The target was the medium/long-chain acyl-CoA thioesterase YigI.

Target sequence: MLNDQQQQWTGHITAENQSDINMILEQLCIAFNSSPFYTHNNLKMRVVDGQIEGYVEMAAHLIGNVKFQILHGGVSATILDSMGGVVAMSELYRRSTPETFEETTKKVGKLATLDLRVDYLAPGRGKYFIAKAQVVRLGRKSCLMRMDLHNDQGIHIATGTASYVY

Starting binder: MTDEEAAARLFERMRETDNPFEAVREFAEFFGDMSVDELIDKLLDVLREIARENPDARREALKVFLRFLVAAIATGDGSPFFRRRR

In silico complex, binder last:
């Protein structure tokens, strides 16, 4: 006799293995990359070695200091905030199970920035920039993330921490 | 049209579109009073029905659902289709 767990398997949507997780991460990137806001900021999310990274190509409309051709500090903050949020979503899914997938999806759907702190470490010069984020603490209703921005020569442009609620 | 019918049509539109944000906006008036949780529940119901009727389409259905989820999130706070309630 099949039990309730086997009946829940039929038609149940889950992140059942690494292949499903990789697919989830790819779809998050594709969907966010079509956002007008990300497009305006030249921000593209991509999966690299099983983790989401942000890529930003320098462009004239992103420059805040024209004399020195430096990425606007507000653009840097926007990039870091976006990275922290998207990576937090991906990490919530990575830790999910078939039993928690729907609960996790509701958390991802409600995820919002509570606070953001950015430290600017070097002038934002470069042909492109790479943004990364990592979990400091992933709690039941909130998380703390650390984000970093480097230019195409590996220079550390900015670092940030942010809390997200869900 | 009912909320369930609108969710199913949005899901199919989301399957076909190259622009999930435009697809969400096309249905914005219909879902404008719905909470994020309510909308996610309706879409999960559609996702389950599709996966149950066609088990081989599970991964494609999940892909479409995630496209919609992200589009809904990105427009949620200022979106006419989500009216946040306190």
């Amino acid at each position: 006799m099949l039990n309730d767990q086997q009946q829940q398997w039929t038609g149940h949507i889950t992140a059942e293995n690494q292949s499903d997780i990789n697919m989830i991460l790819e779809q998050l990137c594709i969907a966010f990359n079509s956002s007008p806001f990300y497009t305006h900021n030249n921000l593209k999310m991509r999966v690299v070695d099983g983790q989401i990274e942000g890529y930003v190509e320098m462009a004239a409309h992103l420059i805040g200091n024209v004399k020195f051709q430096i990425l606007h500090g507000g653009v840097s903050a926007t990039i870091l905030d976006s990275m922290g949020g998207v990576v937090a979503m991906s990490e919530l899914y990575r830790r999910s199970t078939p039993e928690t997938f729907e609960e996790t999806t509701k958390k991802v759907g409600k995820l919002a920035t509570l606070d953001l702190r950015v430290d600017y470490l070097a002038p934002g010069r470069g042909k492109y920039f790479i943004a990364k984020a990592q979990v400091v603490r992933l709690g039941r209703k909130s998380c703390l993330m650390r984000m970093d921005l480097h230019n195409d020569q590996g220079i550390h442009i900015a670092t940030g921490t942010a809390s997200y609620v869900y | 049209m009912t909320d369930e019918e609108a969710a199913a049509r949005l899901f199919e539109r989301m399957r076909e579109t190259d622009n999930p944000f435009e697809a969400v906006r096309e249905f914005a008036e219909f879902f404008g009073d719905m909470s994020v949780d309510e909308l996610i529940d309706k879409l999960l119901d559609v996702l389950r029905e599709i996966a149950r009727e066609n088990p081989d389409a599970r991964r494609e259905a999940l892909k479409v659902f995630l496209r919609f989820l992200v589009a809904a999130i990105a427009t949620g706070d200022g979106s006419p289709f989500f009216r946040r309630r306190r």

All structures and binding outcomes here are predictions, with no experimental measurements behind them.

## Round 1: L62M

L62M left predicted binding about the same and was not kept. On binder helix 4, leucine had touched target I13 and M23. In a shifted pose, methionine kept M23 and reached target F101 instead of I13, apparently trading one hydrophobic contact for another.

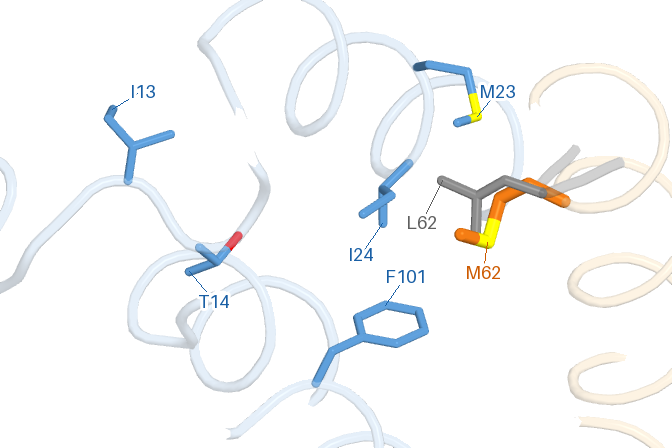
L62M near target I13, M23 and F101, with the old side chain gray, the new one orange and target residues blue. These views use one predicted model apiece and draw its polar contacts as dashes; the description keeps to bonds found in a majority of the models.

## Round 2: L66Q+I73V

L66Q+I73V was predicted to diminish binding sharply and was dropped. In the parent, L66 lay against target I24, Q27 and Y93, and I73 against target G109. The variant could not be placed reliably. Burying a polar amide at 66 may have been costly, but neither mutation was tested alone.

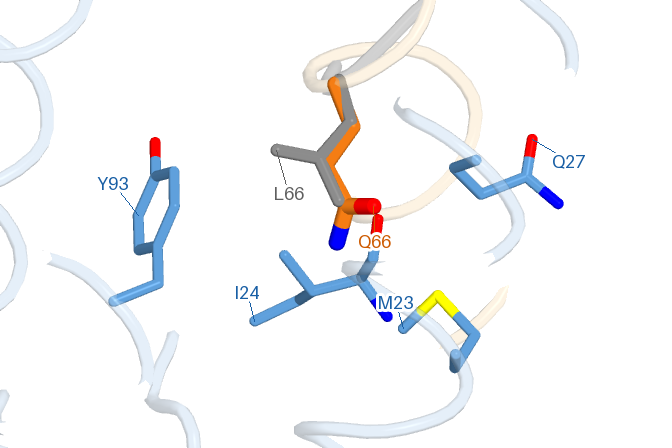
L66Q laid onto the parent's pose, near target I24, Q27 and Y93.

## Round 3: F21S

F21S was level with the parent by the score and was set aside. The helix 2 ring had covered target S34, S35 and P36. Serine hydrogen-bonded to S34 and the S35 backbone, perhaps compensating for the lost packing.

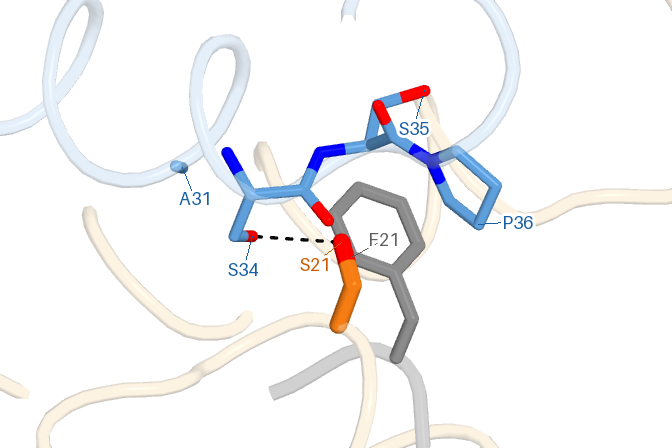
F21S beside target S34, S35 and P36.

## Round 4: R48V+K63M

R48V+K63M made a far poorer predicted binder, so the parent stayed. Binder R48 on helix 3 had formed a salt bridge with target E102, while K63 rested on target M23 and Q27. No reliable pose emerged. Losing the bridge was a plausible cause, though K63M could also have contributed.

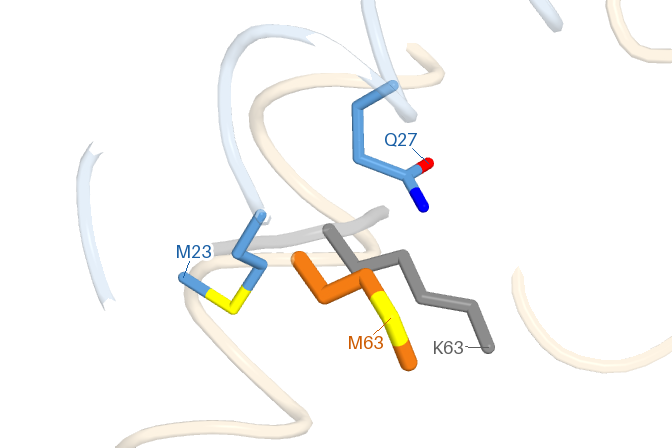
K63M with target M23 and Q27.

## Round 5: A51S

A51S made little difference in silico and was not adopted. Neither side chain at this helix 3 position held a steady target contact, so the added hydroxyl probably had little to offer.

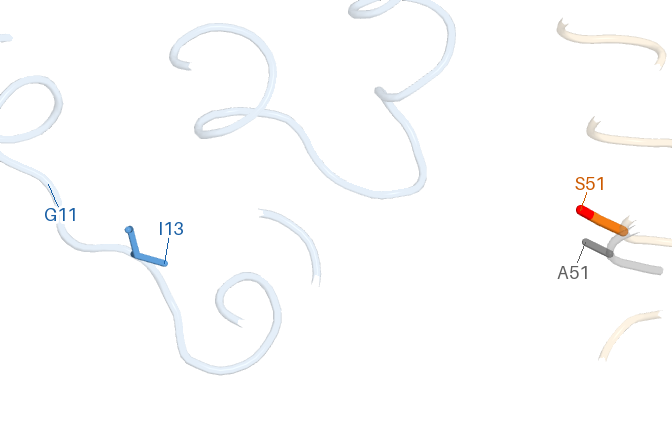
A51S near target G11 and I13.

## Round 6: R58E

R58E was predicted to boost binding and became the parent. Arginine on helix 4 had only grazed target H12, I13, T14 and D20. Glutamate met target G11 and hydrogen-bonded to the H12 backbone, while binder R59 gained target I13 but lost its bond to target S19. A carboxylate accepts hydrogen bonds from backbone amides, which may explain its fit to this loop.

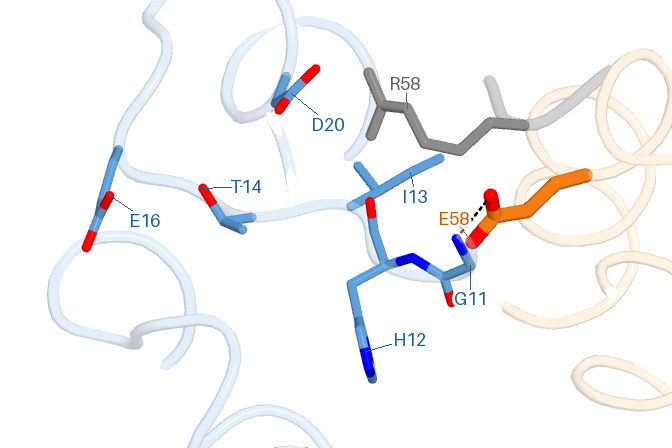
R58E beside target G11, H12, I13 and T14.

## Round 7: V36Q

With V36Q, predicted binding hardly moved, and the parent was retained. Valine on helix 3 had touched target G109 and K110. Glutamine hydrogen-bonded to the G109 backbone, a gain possibly cancelled by the loss of binder D37's salt bridge to K110 and binder I40's packing.

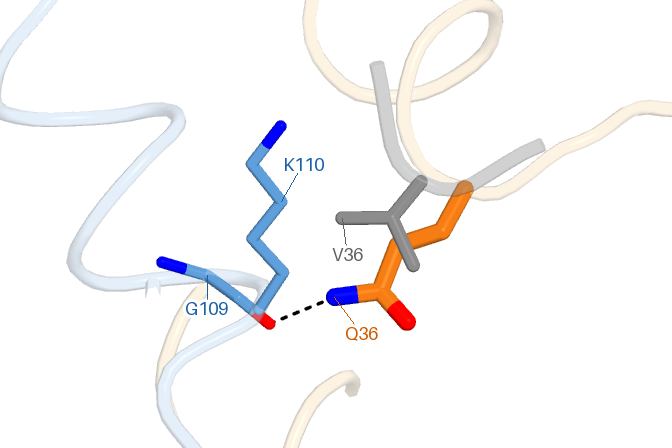
V36Q next to target G109 and K110.

## Round 8: I40Q+L44Q

I40Q+L44Q underperformed badly in silico and was discarded. Binder I40 had leaned on target T105 and K106, and binder L44 on target E102. The variant had no dependable pose. This face of helix 3 may need nonpolar packing even against polar residues, although the two effects could not be separated.

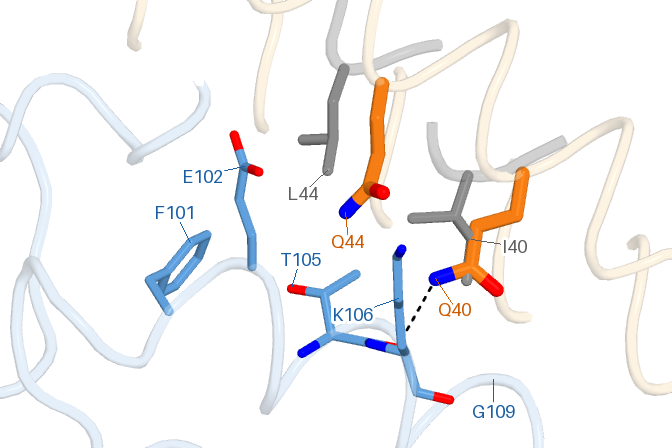
I40Q+L44Q with target E102, T105 and K106.

## Round 9: I40T+R67N

I40T+R67N was a comparable predicted binder and was not kept. Threonine only brushed target T105, while asparagine preserved arginine's hydrogen bond to target Q27 but lost target I30 and A31. The pose shifted, bringing binder L69 onto target V108 and G109, which may have offset the losses.

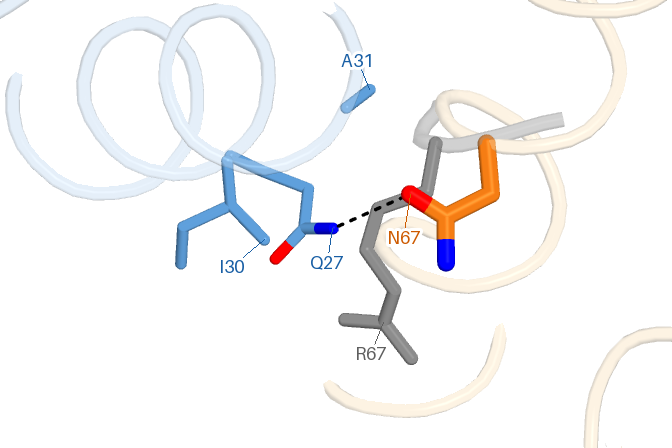
R67N near target Q27, I30 and A31.

## Round 10: D37Q

D37Q roughly tied by the score, leaving the parent in place. Aspartate on helix 3 had touched target K106 and formed a salt bridge with target K110. Glutamine merely rested against K110, suggesting that this charge pair was dispensable.

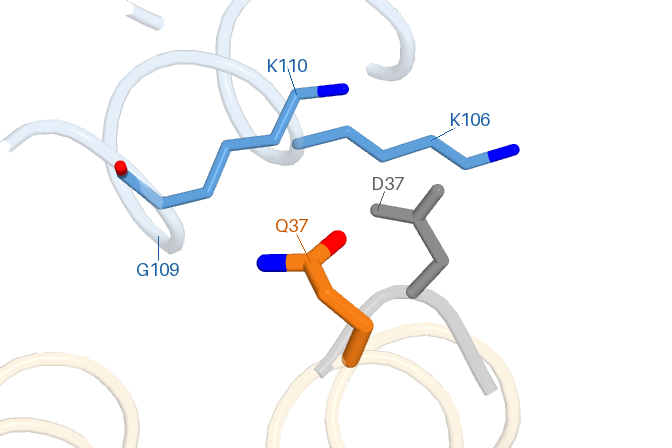
D37Q beside target K106 and K110.

## Round 11: V70T+I73S

V70T+I73S was predicted to bind more tightly, and both helix 4 mutations were carried forward. Threonine, similar in shape to valine, kept target A31 and F32 and added L28. Serine stayed against target G109 and hydrogen-bonded to the V108 backbone. The shifted pose also set binder L69 against V108 and G109. Smaller bulk at 73 may have let the helix settle, but the credit belonged to the pair.

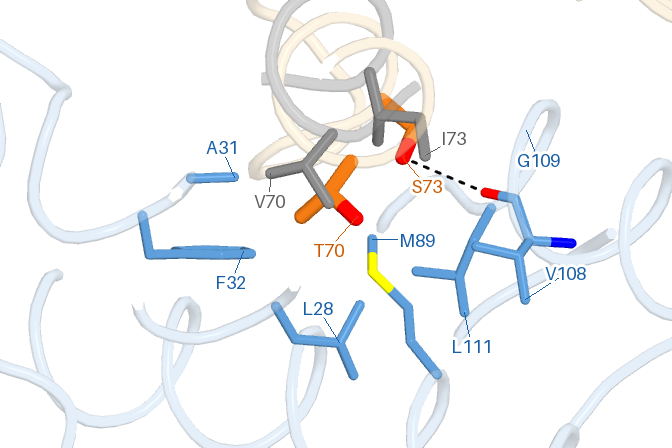
V70T+I73S among target L28, A31, F32, V108 and G109.

## Round 12: L69I

L69I outperformed the parent in silico and replaced it. Leucine had touched target T105, V108 and G109, whereas isoleucine kept only T105. However, the pose moved, and binder L47, R48 and R52 gained target I13, G11 and W9, respectively. The benefit probably came from this reseating of helix 3.

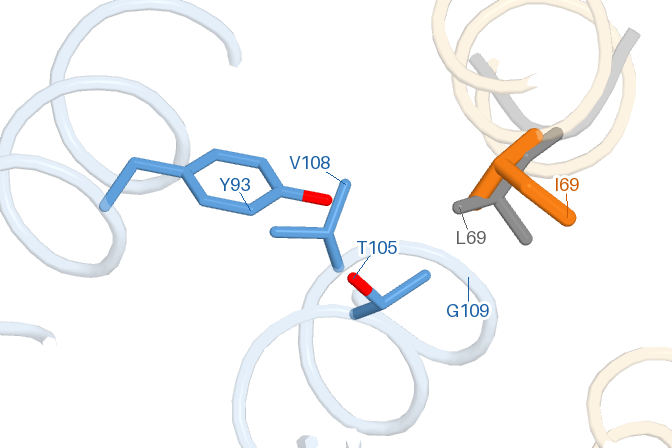
L69I near target T105, V108 and G109.

## Round 13: F21Y+I69A

F21Y+I69A was greatly inferior by the score and was rejected. The ring at 21 slid from target S34 and S35 to S35 and P36. Alanine lost target T105 and scarcely reached V108 and G109, while binder R48 left target W9 and G11 as the pose shifted. Too little bulk at 69 was a plausible cause, but tyrosine's role remained unresolved.

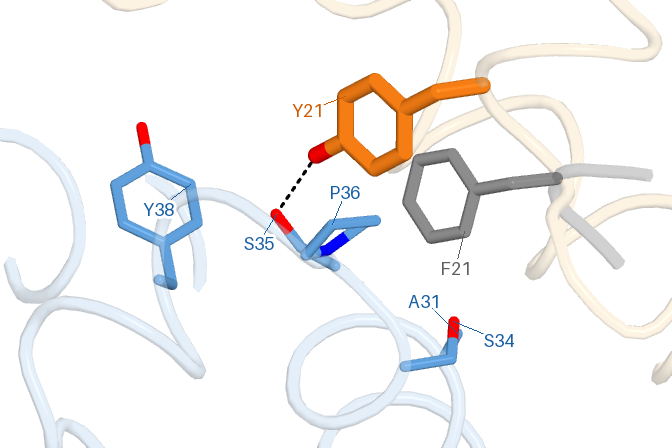
F21Y beside target S34, S35 and P36.

## Round 14: F65Y

F65Y was predicted to bind far more weakly and was dropped. Phenylalanine on helix 4 had rested on target T105. Tyrosine added hydrogen bonds to the target backbone at T105 and G109, but the pose moved and binder V36 lost target G109 and K110. Accommodating the hydroxyl may have cost more than its bonds returned.

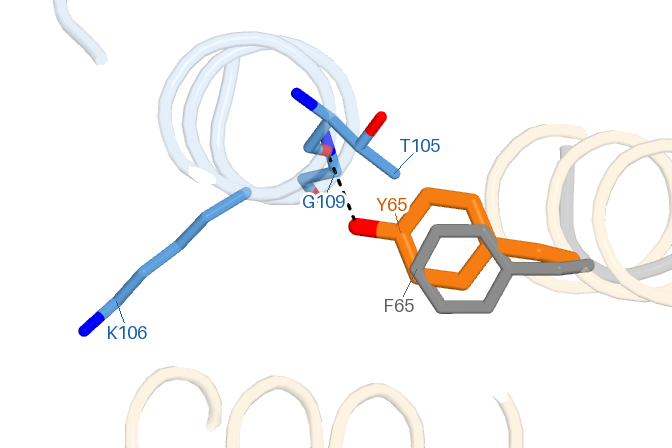
F65Y near target T105 and G109, with the old binder laid onto the new pose.

## Round 15: R59L

R59L performed much like the parent in silico and was not adopted. Arginine on helix 4 had hydrogen-bonded to target N17, touched M23 and formed a salt bridge with D20. Leucine only skimmed M23. The contacts did not explain why these losses mattered so little.

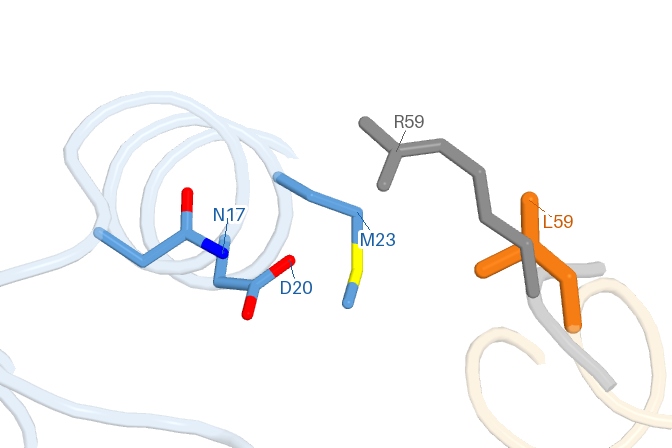
R59L with target N17, D20 and M23.

## Round 16: L47E

L47E gave a much poorer predicted binder, and the parent stood. Leucine on helix 3 had lain against target I13. Glutamate found no steady partner, and in the altered pose binder R48 and R52 lost target W9. A charge probably suited this hydrophobic spot poorly.

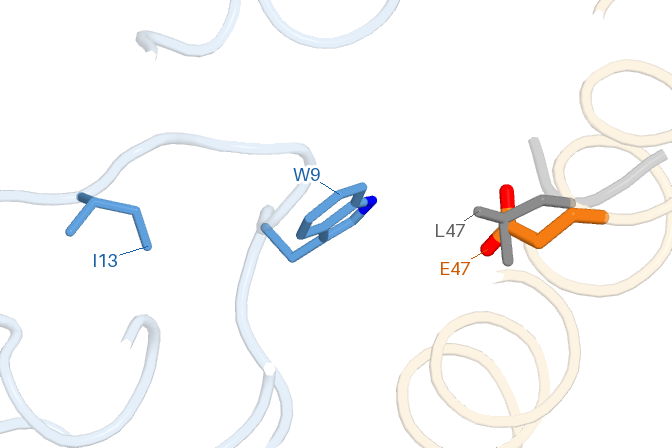
L47E near target W9 and I13.

## Round 17: I40L

I40L was predicted to diminish binding greatly and was discarded. Isoleucine had spanned target T105 and K106, but leucine held only K106. The pose shifted, separating binder V36 from target G109 and binder L47 from target I13. Since threonine had been tolerated here and glutamine had not, each alongside another mutation, branching at the beta carbon may matter.

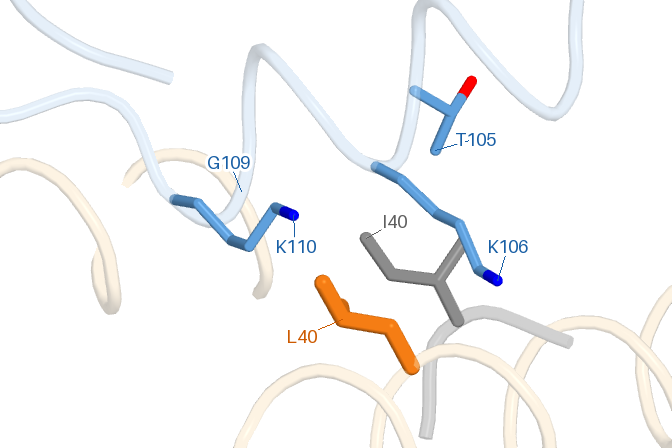
I40L beside target T105, K106 and G109.

## The final design

The best design carried R58E+L69I+V70T+I73S and was a far better predicted binder than the start, with a confidently modelled interface.

Final sequence: MTDEEAAARLFERMRETDNPFEAVREFAEFFGDMSVDELIDKLLDVLREIARENPDAEREALKVFLRFITAASATGDGSPFFRRRR

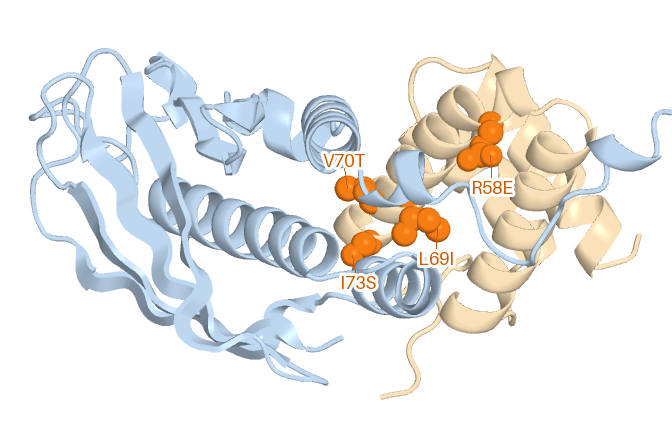
The final complex, with the target pale blue, the binder pale orange and side chains that differ from the start as orange spheres.

## What YigI wants from a binder

Binder helices 3 and 4 carried most of the modelled interface. Around target T105, the predictions favored beta-branched isoleucines at binder positions 40 and 69 and phenylalanine at 65. They also favored leucine at 47 against target I13, and glutamate at 58, which ended up hydrogen-bonded to target T14 and N17. The small polar pair T70 and S73 suited target F32 and the V108 and L111 backbone, respectively. Binder L44, R48, K63 and L66 looked worth preserving, though only on evidence from double mutations.

Binder positions 21, 36, 37, 51, 59, 62 and 67 each tolerated a substitution. The predictions disfavored a negative charge at 47, a hydroxyl on the ring at 65 and leucine at 40, and less certainly alanine at 69 or glutamine at 40, 44 or 66. Even conservative swaps could move the whole binder, so a new hydrogen bond alone was a poor guide to predicted binding.